# Mutating a nanobody against a bacterial OB-fold protein

The target was a bacterial protein annotated as containing an OB-fold nucleic acid binding domain. The site was an arginine-rich patch formed by a helical stretch and nearby loops, and the binder was a 124-residue nanobody. Every structure and outcome described here was computed, and none was measured.

Target sequence: MRWIYATLAMAVLALMVRTAPVEAHHAFGAEFDSDAPIRLQGEIVRLEWVNPHSWIHLEIEKDDGTAEVWMVEGGTPNVLLRRGLRRDCLTIGTELIVDGYQAKDHSLLRANGRDVTFTDGRKFFMGSSGTGAPDDGAEQRERETSGRC

Starting nanobody: DVQLVESGGGLVQPGGSLRLSCAYSGSISNPDLMDWYRQAPGKERELVAGIYEEDITGADSTNYADSVKGRFTISRDSAKNTVYLQMNSLKPEDTAVYYCNAFVWRGGRGYDYWGQGTQVTVSS

This is the structural model for those sequences.
Amino acid sequence: MRWIYATLAMAVLALMVRTAPVEAHHAFGAEFDSDAPIRLQGEIVRLEWVNPHSWIHLEIEKDDGTAEVWMVEGGTPNVLLRRGLRRDCLTIGTELIVDGYQAKDHSLLRANGRDVTFTDGRKFFMGSSGTGAPDDGAEQRERETSGRC
Amino acid sequence: DVQLVESGGGLVQPGGSLRLSCAYSGSISNPDLMDWYRQAPGKERELVAGIYEEDITGADSTNYADSVKGRFTISRDSAKNTVYLQMNSLKPEDTAVYYCNAFVWRGGRGYDYWGQGTQVTVSS
């Protein structure tokens, strides 16, 4: 009888932690540079809405009139949906501001995305929890974000 | 208020198939996201599959863990308030307790509801 309650209690607690273990396999520090914060402003040219990471391909127009396409890593579709960031808001041609961290290899056009901001000012946490990314307040801002797109 | 009841688990041989069902009831009629999770003994719980309705098209969108892609299929029947997980080509590593989760946006907040779980055992 008492062992049944203990096992049920442990099962309930384990069920409340639904995202952490999967995302822990993709450590931030393996690829991304916490000392290289970056802000990217451009439009979506491709979206990869997949596990274990979604990727936003963001075209950035530079001052000299040339363009670059950055690959921005985000969380899983499940995690993003729970924050109100739906695939339908991330269509090709959508303009975004992404705050995050550049890859350690600065020759790559690749970033770990933390905050995404739409042109109407709505902001979402696009990253993953528990990856070892800097404590930059993005996860706390997620709890303060307004609604869903 | 909200209840999720999983069924369809059991003992099956490698290469076999099972279909899990998750019936939801109470104050939800169209969850914003339905997921299947699993937890093997001594391991962390992991996402298996998810399904949601896209706002623009009304069509279902699905996603899968890499380990089950091509073998498992999530689907739903909104008229029956039920989500299914068709599991084909089962392997011993699929042995776990499978849990249904419903996520609902309500009054500007998100809420998670969990079922009690159903055991799936894949063994010779």

Residues are numbered sequentially along each chain, without an antibody numbering scheme. In the starting model, the target's helix presented Asn78, Leu81 and Arg82 to the nanobody, while its loops supplied Trp49, Asn51, Arg86, Arg87, Asp88 and Arg148. All three binding loops (CDR1, CDR2 and CDR3) took part, along with some framework residues. Each candidate mutated the nanobody and was compared with the baseline, the best design up to that point.

Candidate 1. Asp35 to Ser and Asp112 to Gly removed salt bridges to the target's Arg82, and Glu54 to Tyr removed one to its Arg87. Tyr52 to Ile replaced a ring touching the target's Trp49, Leu81 and Arg86. The variant showed greatly reduced predicted binding. It had no reliable placement, plausibly because so much negative charge was withdrawn from a positive site.

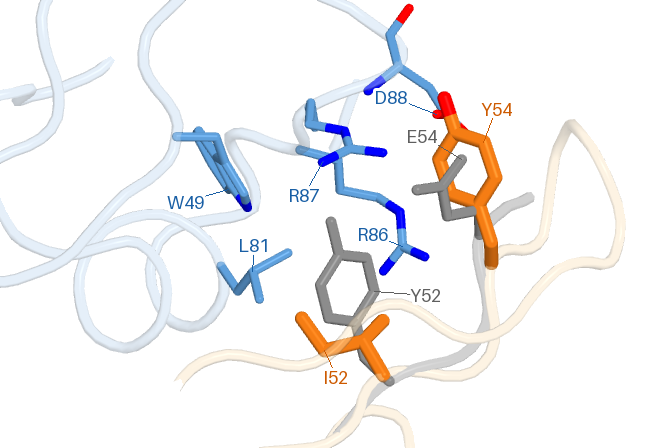
Tyr52 to Ile and Glu54 to Tyr, laid onto the baseline pose near target Trp49, Arg86 and Arg87, with old side chains gray, new ones orange and target residues blue. Each close-up shows one of several predicted models, with close polar atoms joined by dashes; only those that persist from model to model count as bonds in the text.

Candidate 2. Leu33 to Thr altered a CDR1 contact with the target's Asn78, Leu81 and Arg82, and Asp55 to Asn neutralized the partner of its Arg86 and Arg148. In CDR3, Phe103 to Tyr changed a ring against target Arg82, and Trp105 to Phe one against target Arg83, Gly84 and Arg148. The prediction flagged this set as probably far looser than the baseline. No dependable pose emerged, and lost charge or lost nonpolar surface could each have been responsible.

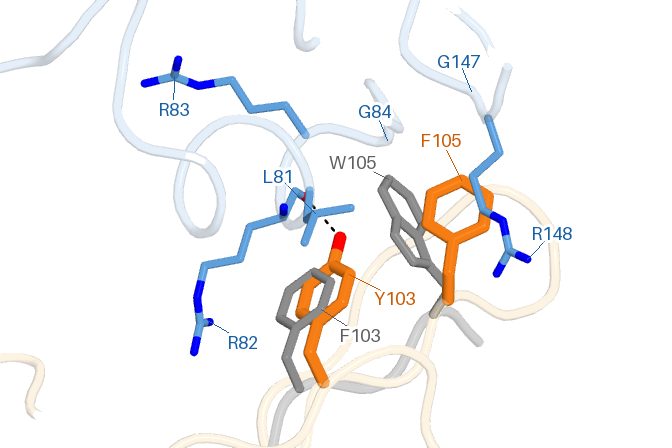
Trp105 to Phe and Phe103 to Tyr near target Arg82, Arg83 and Arg148.

Candidate 3. Leu33 to Val shortened the side chain resting on the target's helix. Asp55 to Glu lengthened the CDR2 acid paired with its Arg86 and Arg148. Were the binder to take on both, the predicted result would be a large loss of binding. The modelled complex was too uncertain to read. Both swaps preserved chemical character, so reach or shape may have mattered.

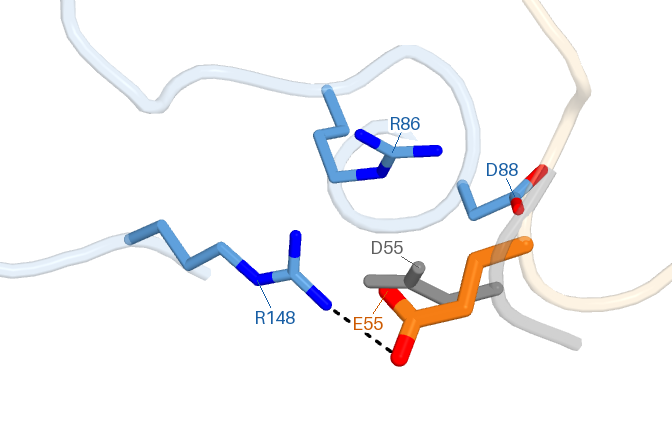
Asp55 to Glu beside target Arg86, Asp88 and Arg148.

Candidate 4. Asp32 to Ile, Glu54 to Leu and Asp55 to Asn removed acids that had paired with the target's Arg148, Arg87 and Arg86. Phe103 to Asn took the ring off its Arg82. The variant behaved in the model as a severely compromised binder. It found no convincing position, perhaps because it gave up charge pairing and aromatic contact together.

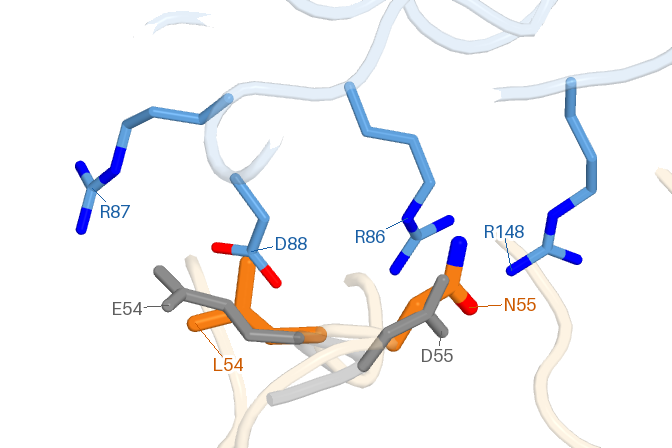
Asp55 to Asn and Glu54 to Leu, laid onto the baseline pose near target Arg86, Arg87 and Arg148.

Candidate 5. Glu54 to Asp and Asp55 to Glu exchanged the lengths of the acids facing the target's Arg87 and Arg86. Ile56 to Ala trimmed a contact with its Asp88, and Trp105 to Val removed the ring beside its Arg148. The predicted consequence was much weaker binding, with an unresolved pose. Net charge was unchanged, which suggested that charge alone could not hold this interface.

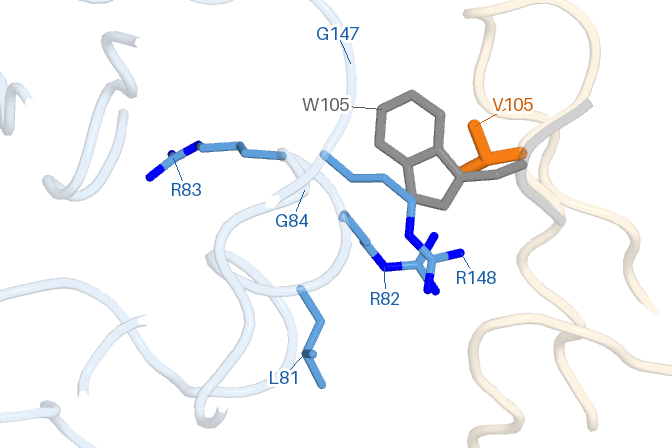
Trp105 to Val, laid onto the baseline pose near target Arg83, Gly84 and Arg148.

Candidate 6. Tyr52 to Gly deleted the side chain hydrogen-bonded to the target's Trp49, and Trp105 to Tyr shrank the ring near its Arg148. Asn101 to Asp and Asp112 to Asn moved a negative charge between partners of target Arg82. This variant showed sharply reduced binding in the prediction. Its placement was unreliable; an acid at 101 may have been a poor substitute for one at 112, or the ring changes may have dominated.

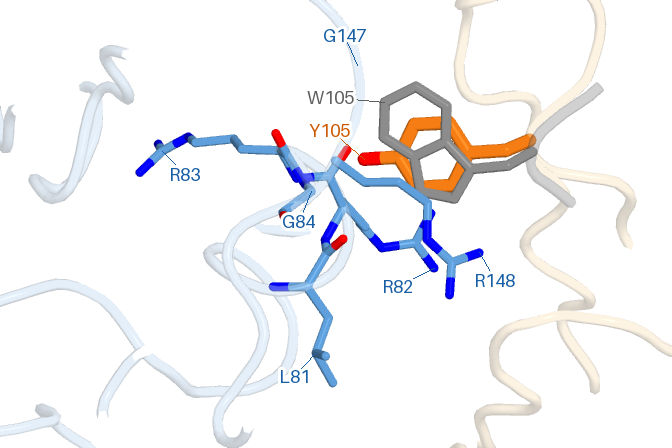
Trp105 to Tyr, laid onto the baseline pose near target Arg83, Gly84 and Arg148.

Candidate 7. Asp32 to Ser removed a salt bridge to the target's Arg148, and Tyr52 to Arg replaced the ring lying against its Leu81 and Arg86. The pair was predicted to be far looser than the baseline. No trustworthy complex formed. Both mutations made the binder more positive, so repulsion from the target's arginines was a reasonable suspect.

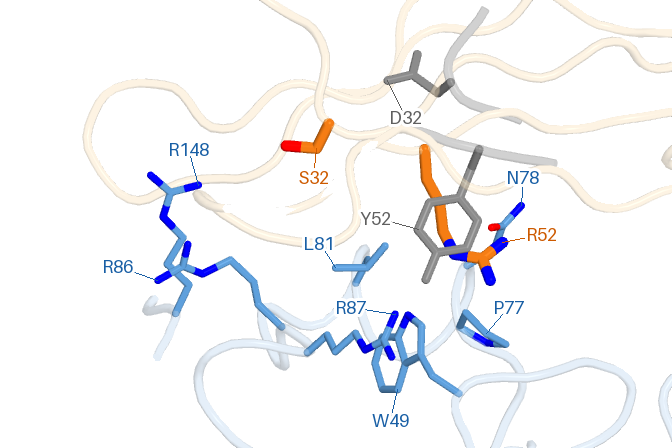
Tyr52 to Arg and Asp32 to Ser near target Trp49, Leu81, Arg86 and Arg148.

Candidate 8. Asp32 to Tyr and Glu54 to Leu replaced the acids paired with the target's Arg148 and Arg87. Asp35 to Glu lengthened the acid at its Asn78 and Arg82, and Asp55 to Glu the one at its Arg86 and Arg148. Together, these were predicted to improve binding, and all four entered the baseline.

Tyr32 hydrogen-bonded to the backbone of target Leu81 and lay against Leu81, Arg86 and Arg148. Leu54 rested against target Asp88, Glu35 and Glu55 kept their salt bridges, and Tyr52 gained a hydrogen bond to the backbone of target Arg87. Hydrogen bonds from binder positions 35 and 37 to target Asn78, and from Glu53 to target Arg86, dropped out, as did Trp105's contact with target Gly84. Tyrosine suits arginine-rich surfaces because its ring can lie along their side chains, though no mutation here could be credited alone. Glu55 and Leu54 had appeared in candidates 3 to 5, so those losses probably depended on the accompanying mutations.

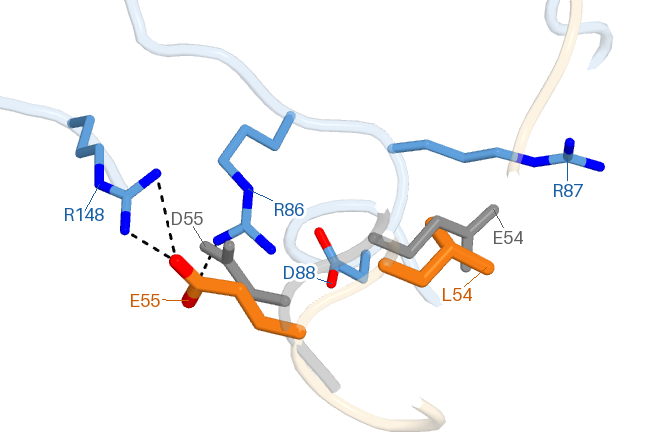
Asp55 to Glu and Glu54 to Leu beside target Arg86, Arg87, Asp88 and Arg148.

Candidate 9. Gly108 to Arg added a long, positive side chain where CDR3 only grazed the target's Ser146. Asp112 to Ile removed a salt bridge to its Arg82. The model treated the variant as a badly compromised binder and could not place it with confidence. Trading an acid for a base beside so many arginines was a likely cause.

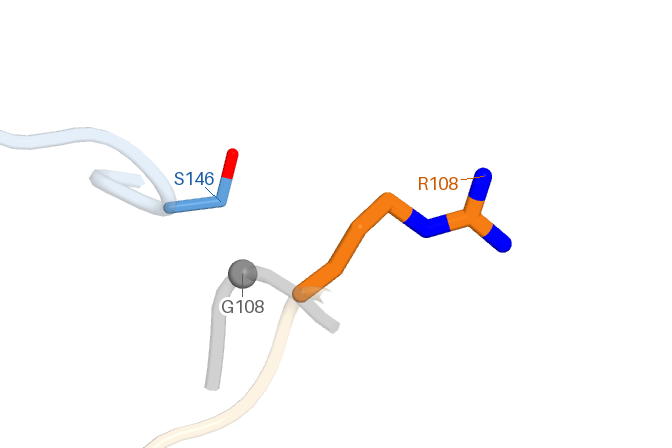
Gly108 to Arg, laid onto the baseline pose near target Ser146.

Candidate 10. Tyr52 to Ser removed a ring that touched the target's Leu81 and hydrogen-bonded to its Arg87 backbone. Ile56 to Leu reshaped the side chain against its Asp88. The computed consequence was strengthened binding, and both mutations joined the baseline. Ser52 still touched target Leu81, Leu56 kept the backbone hydrogen bond to target Asp88, and Leu33 regained contact with target Arg82. Glu55 lost its salt bridge to target Arg148. These contacts did not clearly explain the gain, although they indicated that a ring at 52 was dispensable here.

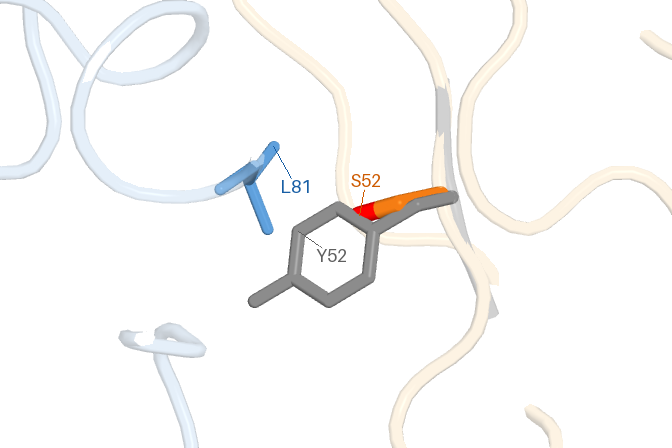
Tyr52 to Ser beside target Leu81, with the old binder laid onto the new pose.

Candidate 11. Glu55 to Lys reversed the charge of a residue whose backbone bonded to the target's Asp88. Phe103 to Arg replaced the ring against its Arg82. The variant showed far poorer predicted binding. It lacked a credible pose, probably because both new positive charges faced target arginines.

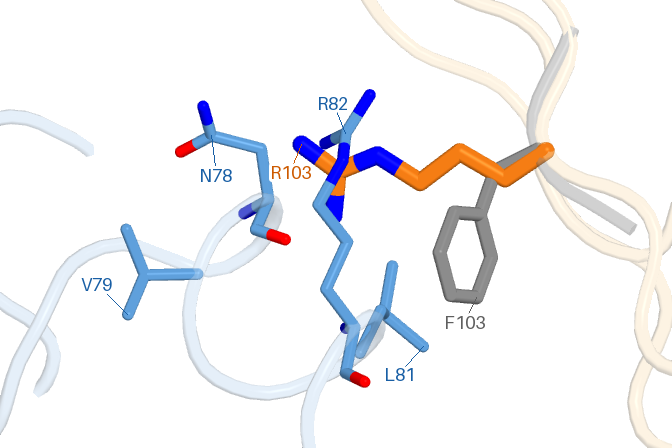
Phe103 to Arg, laid onto the baseline pose near target Asn78, Leu81 and Arg82.

Candidate 12. Leu54 to Met, Glu55 to Pro and Leu56 to Pro rewrote the CDR2 stretch along the target's Asp88, while Phe103 to Leu changed a contact with its Arg82. The prediction marked these as probably much looser than the baseline, and left the docking uncertain. Proline has no backbone NH to donate and restricts loop shape, so it may have disrupted the backbone hydrogen bonds to target Asp88.

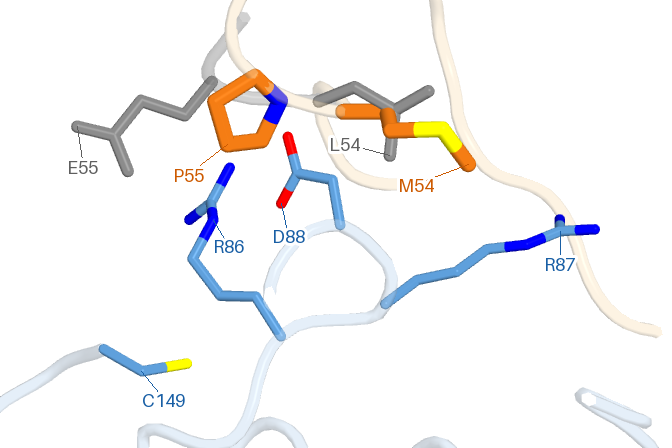
Leu54 to Met and Glu55 to Pro, laid onto the baseline pose near target Arg86, Arg87 and Asp88.

Candidate 13. Tyr32 to Asp restored the original acid beside the target's Leu81, Arg86 and Arg148, and Glu35 to Asp shortened a partner of its Arg82. Leu33 to Asn made a helix contact polar, and Trp105 to Ile removed the ring at target Arg148. Adopting these would bring a large predicted loss of binding. No firm pose remained, perhaps because both rings touching target Arg148 were gone.

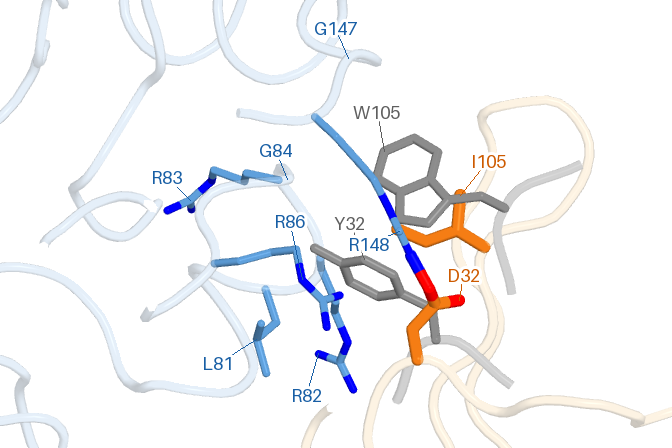
Tyr32 to Asp and Trp105 to Ile near target Leu81, Arg86 and Arg148.

Candidate 14. Tyr32 to Asp and Trp105 to Val again replaced the rings at the target's Arg148. Glu35 to Asp shortened the acid at its Arg82, and Leu56 to Ala trimmed the residue bonded to its Asp88. The variant behaved computationally as a much weaker binder, with no settled placement. Leu33 was intact this time, pointing toward the changes shared with candidate 13 without separating them.

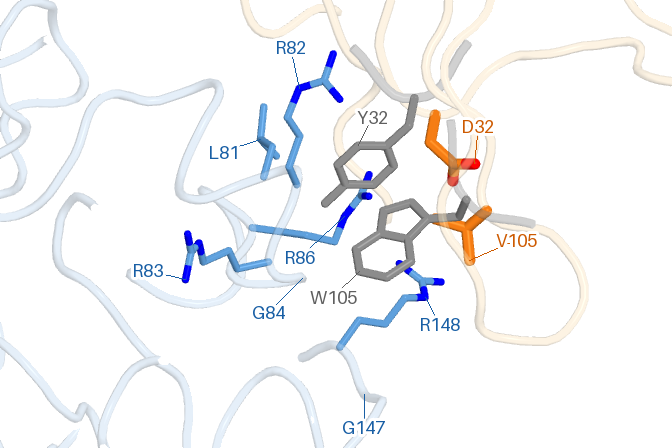
Tyr32 to Asp and Trp105 to Val near target Leu81, Arg86 and Arg148.

Candidate 15. Glu35 to Tyr replaced a salt bridge to the target's Arg82 with a bulky ring, and Leu56 to Asp put an acid on the residue bonded to its Asp88. The expected consequence was greatly weakened binding. The pose was indeterminate; the lost ion pair and repulsion from target Asp88 were both plausible reasons.

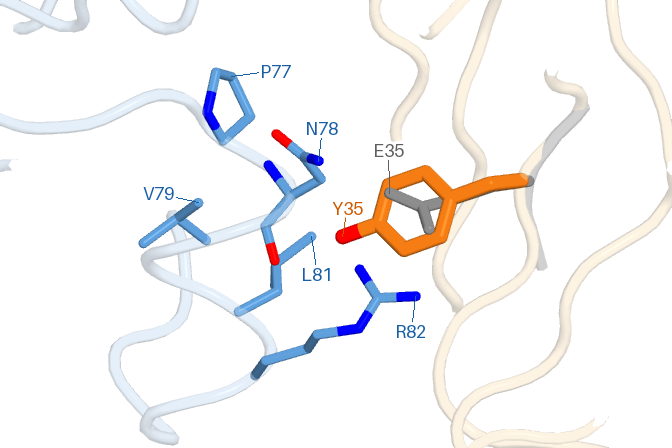
Glu35 to Tyr, laid onto the baseline pose near target Asn78 and Arg82.

Candidate 16. Glu53 to Gly changed a residue whose backbone was again hydrogen-bonded to the target's Arg86, and Trp105 to Val cut back the contact with its Arg148. The variant showed heavily reduced modelled binding and no dependable orientation. Glycine can still form backbone bonds, so suspicion fell on added flexibility, lost charge or the missing tryptophan.

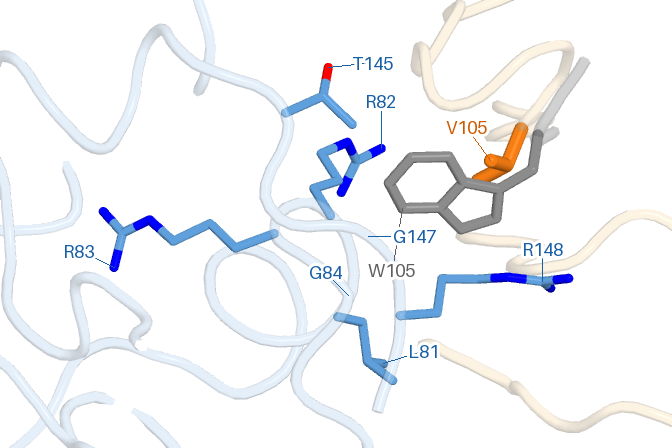
Trp105 to Val, laid onto the baseline pose near target Gly147 and Arg148.

Candidate 17. Tyr32 to Lys and Trp105 to Tyr changed the rings at the target's Arg148, and Phe103 to Met the ring at its Arg82. Gly108 to Glu added an acid at a position with no steady target contact. The set was flagged as probably far looser in the prediction, and could not be reliably docked. Lysine among arginines and the reduced aromatic surface may both have counted against it.

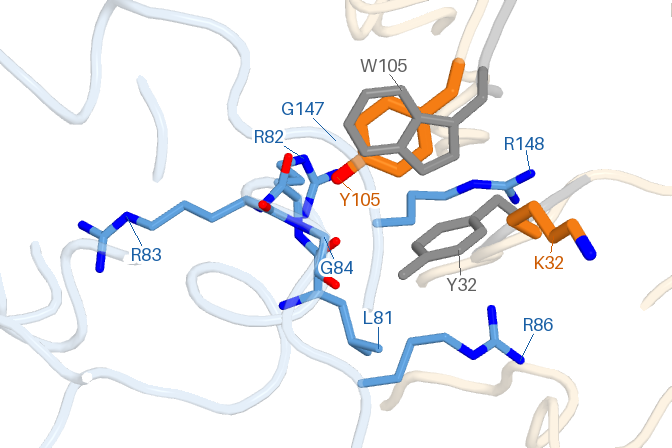
Trp105 to Tyr and Tyr32 to Lys, laid onto the baseline pose near target Leu81, Arg86 and Arg148.

Candidate 18. Glu35 to Leu removed a salt bridge to the target's Arg82, and Trp105 to Met put a flexible chain in place of the ring at its Arg148. With both, the binder would be expected to lose much of its binding. No well-defined complex emerged, suggesting that nonpolar bulk could not replace the acid, the ring, or both.

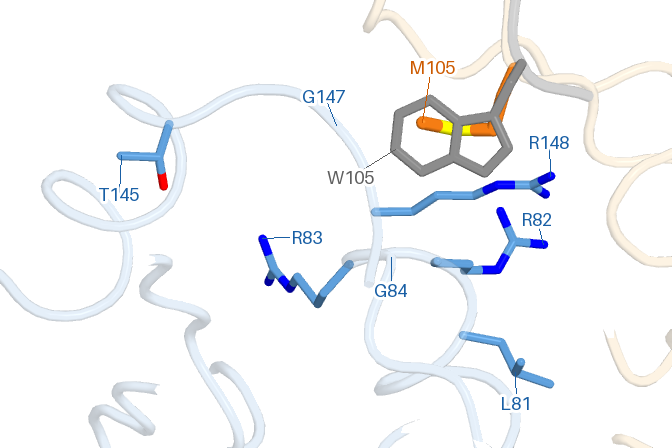
Trp105 to Met near target Gly147 and Arg148.

The best design was candidate 10, which carried Asp32 to Tyr, Asp35 to Glu, Tyr52 to Ser, Glu54 to Leu, Asp55 to Glu and Ile56 to Leu. It was predicted to bind far better than the start, with moderate confidence in its interface.

Final nanobody: DVQLVESGGGLVQPGGSLRLSCAYSGSISNPYLMEWYRQAPGKERELVAGISELELTGADSTNYADSVKGRFTISRDSAKNTVYLQMNSLKPEDTAVYYCNAFVWRGGRGYDYWGQGTQVTVSS

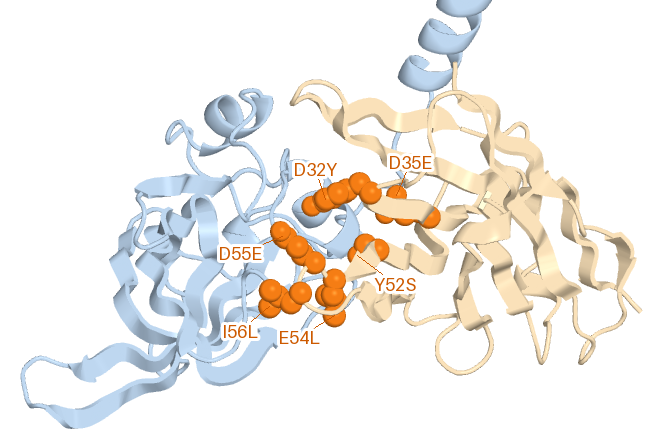
The whole final complex, with the target pale blue, the binder pale orange and side chains that differ from the start as orange spheres.

Every candidate changed several residues, so the preferences at individual positions remained inferences. Around the target's Arg82, the predictions favored acids at binder positions 35 and 112, a hydrogen-bonding Asn101, and nonpolar contact from Leu33 and Phe103. At its Arg148 they favored the large rings of Tyr32 and Trp105, with Tyr32 also reaching target Leu81 and Arg86.

In CDR2, the favored design had a small Ser52, leucines at 54 and 56, and glutamates at 53 and 55, with backbone hydrogen bonds to the target's Arg86 and Asp88. Framework residues Tyr37, Leu47, Asn63 and Tyr64, none of them mutated, covered the target's Asn78, Pro77 and Asn51.

The predictions disfavored candidates that added lysine or arginine, put proline in CDR2, removed an acid from the target's Arg82, or replaced Leu33, Phe103 or Trp105. Overall, they favored meeting this target's arginines with a mix of well-placed acids and aromatic rings.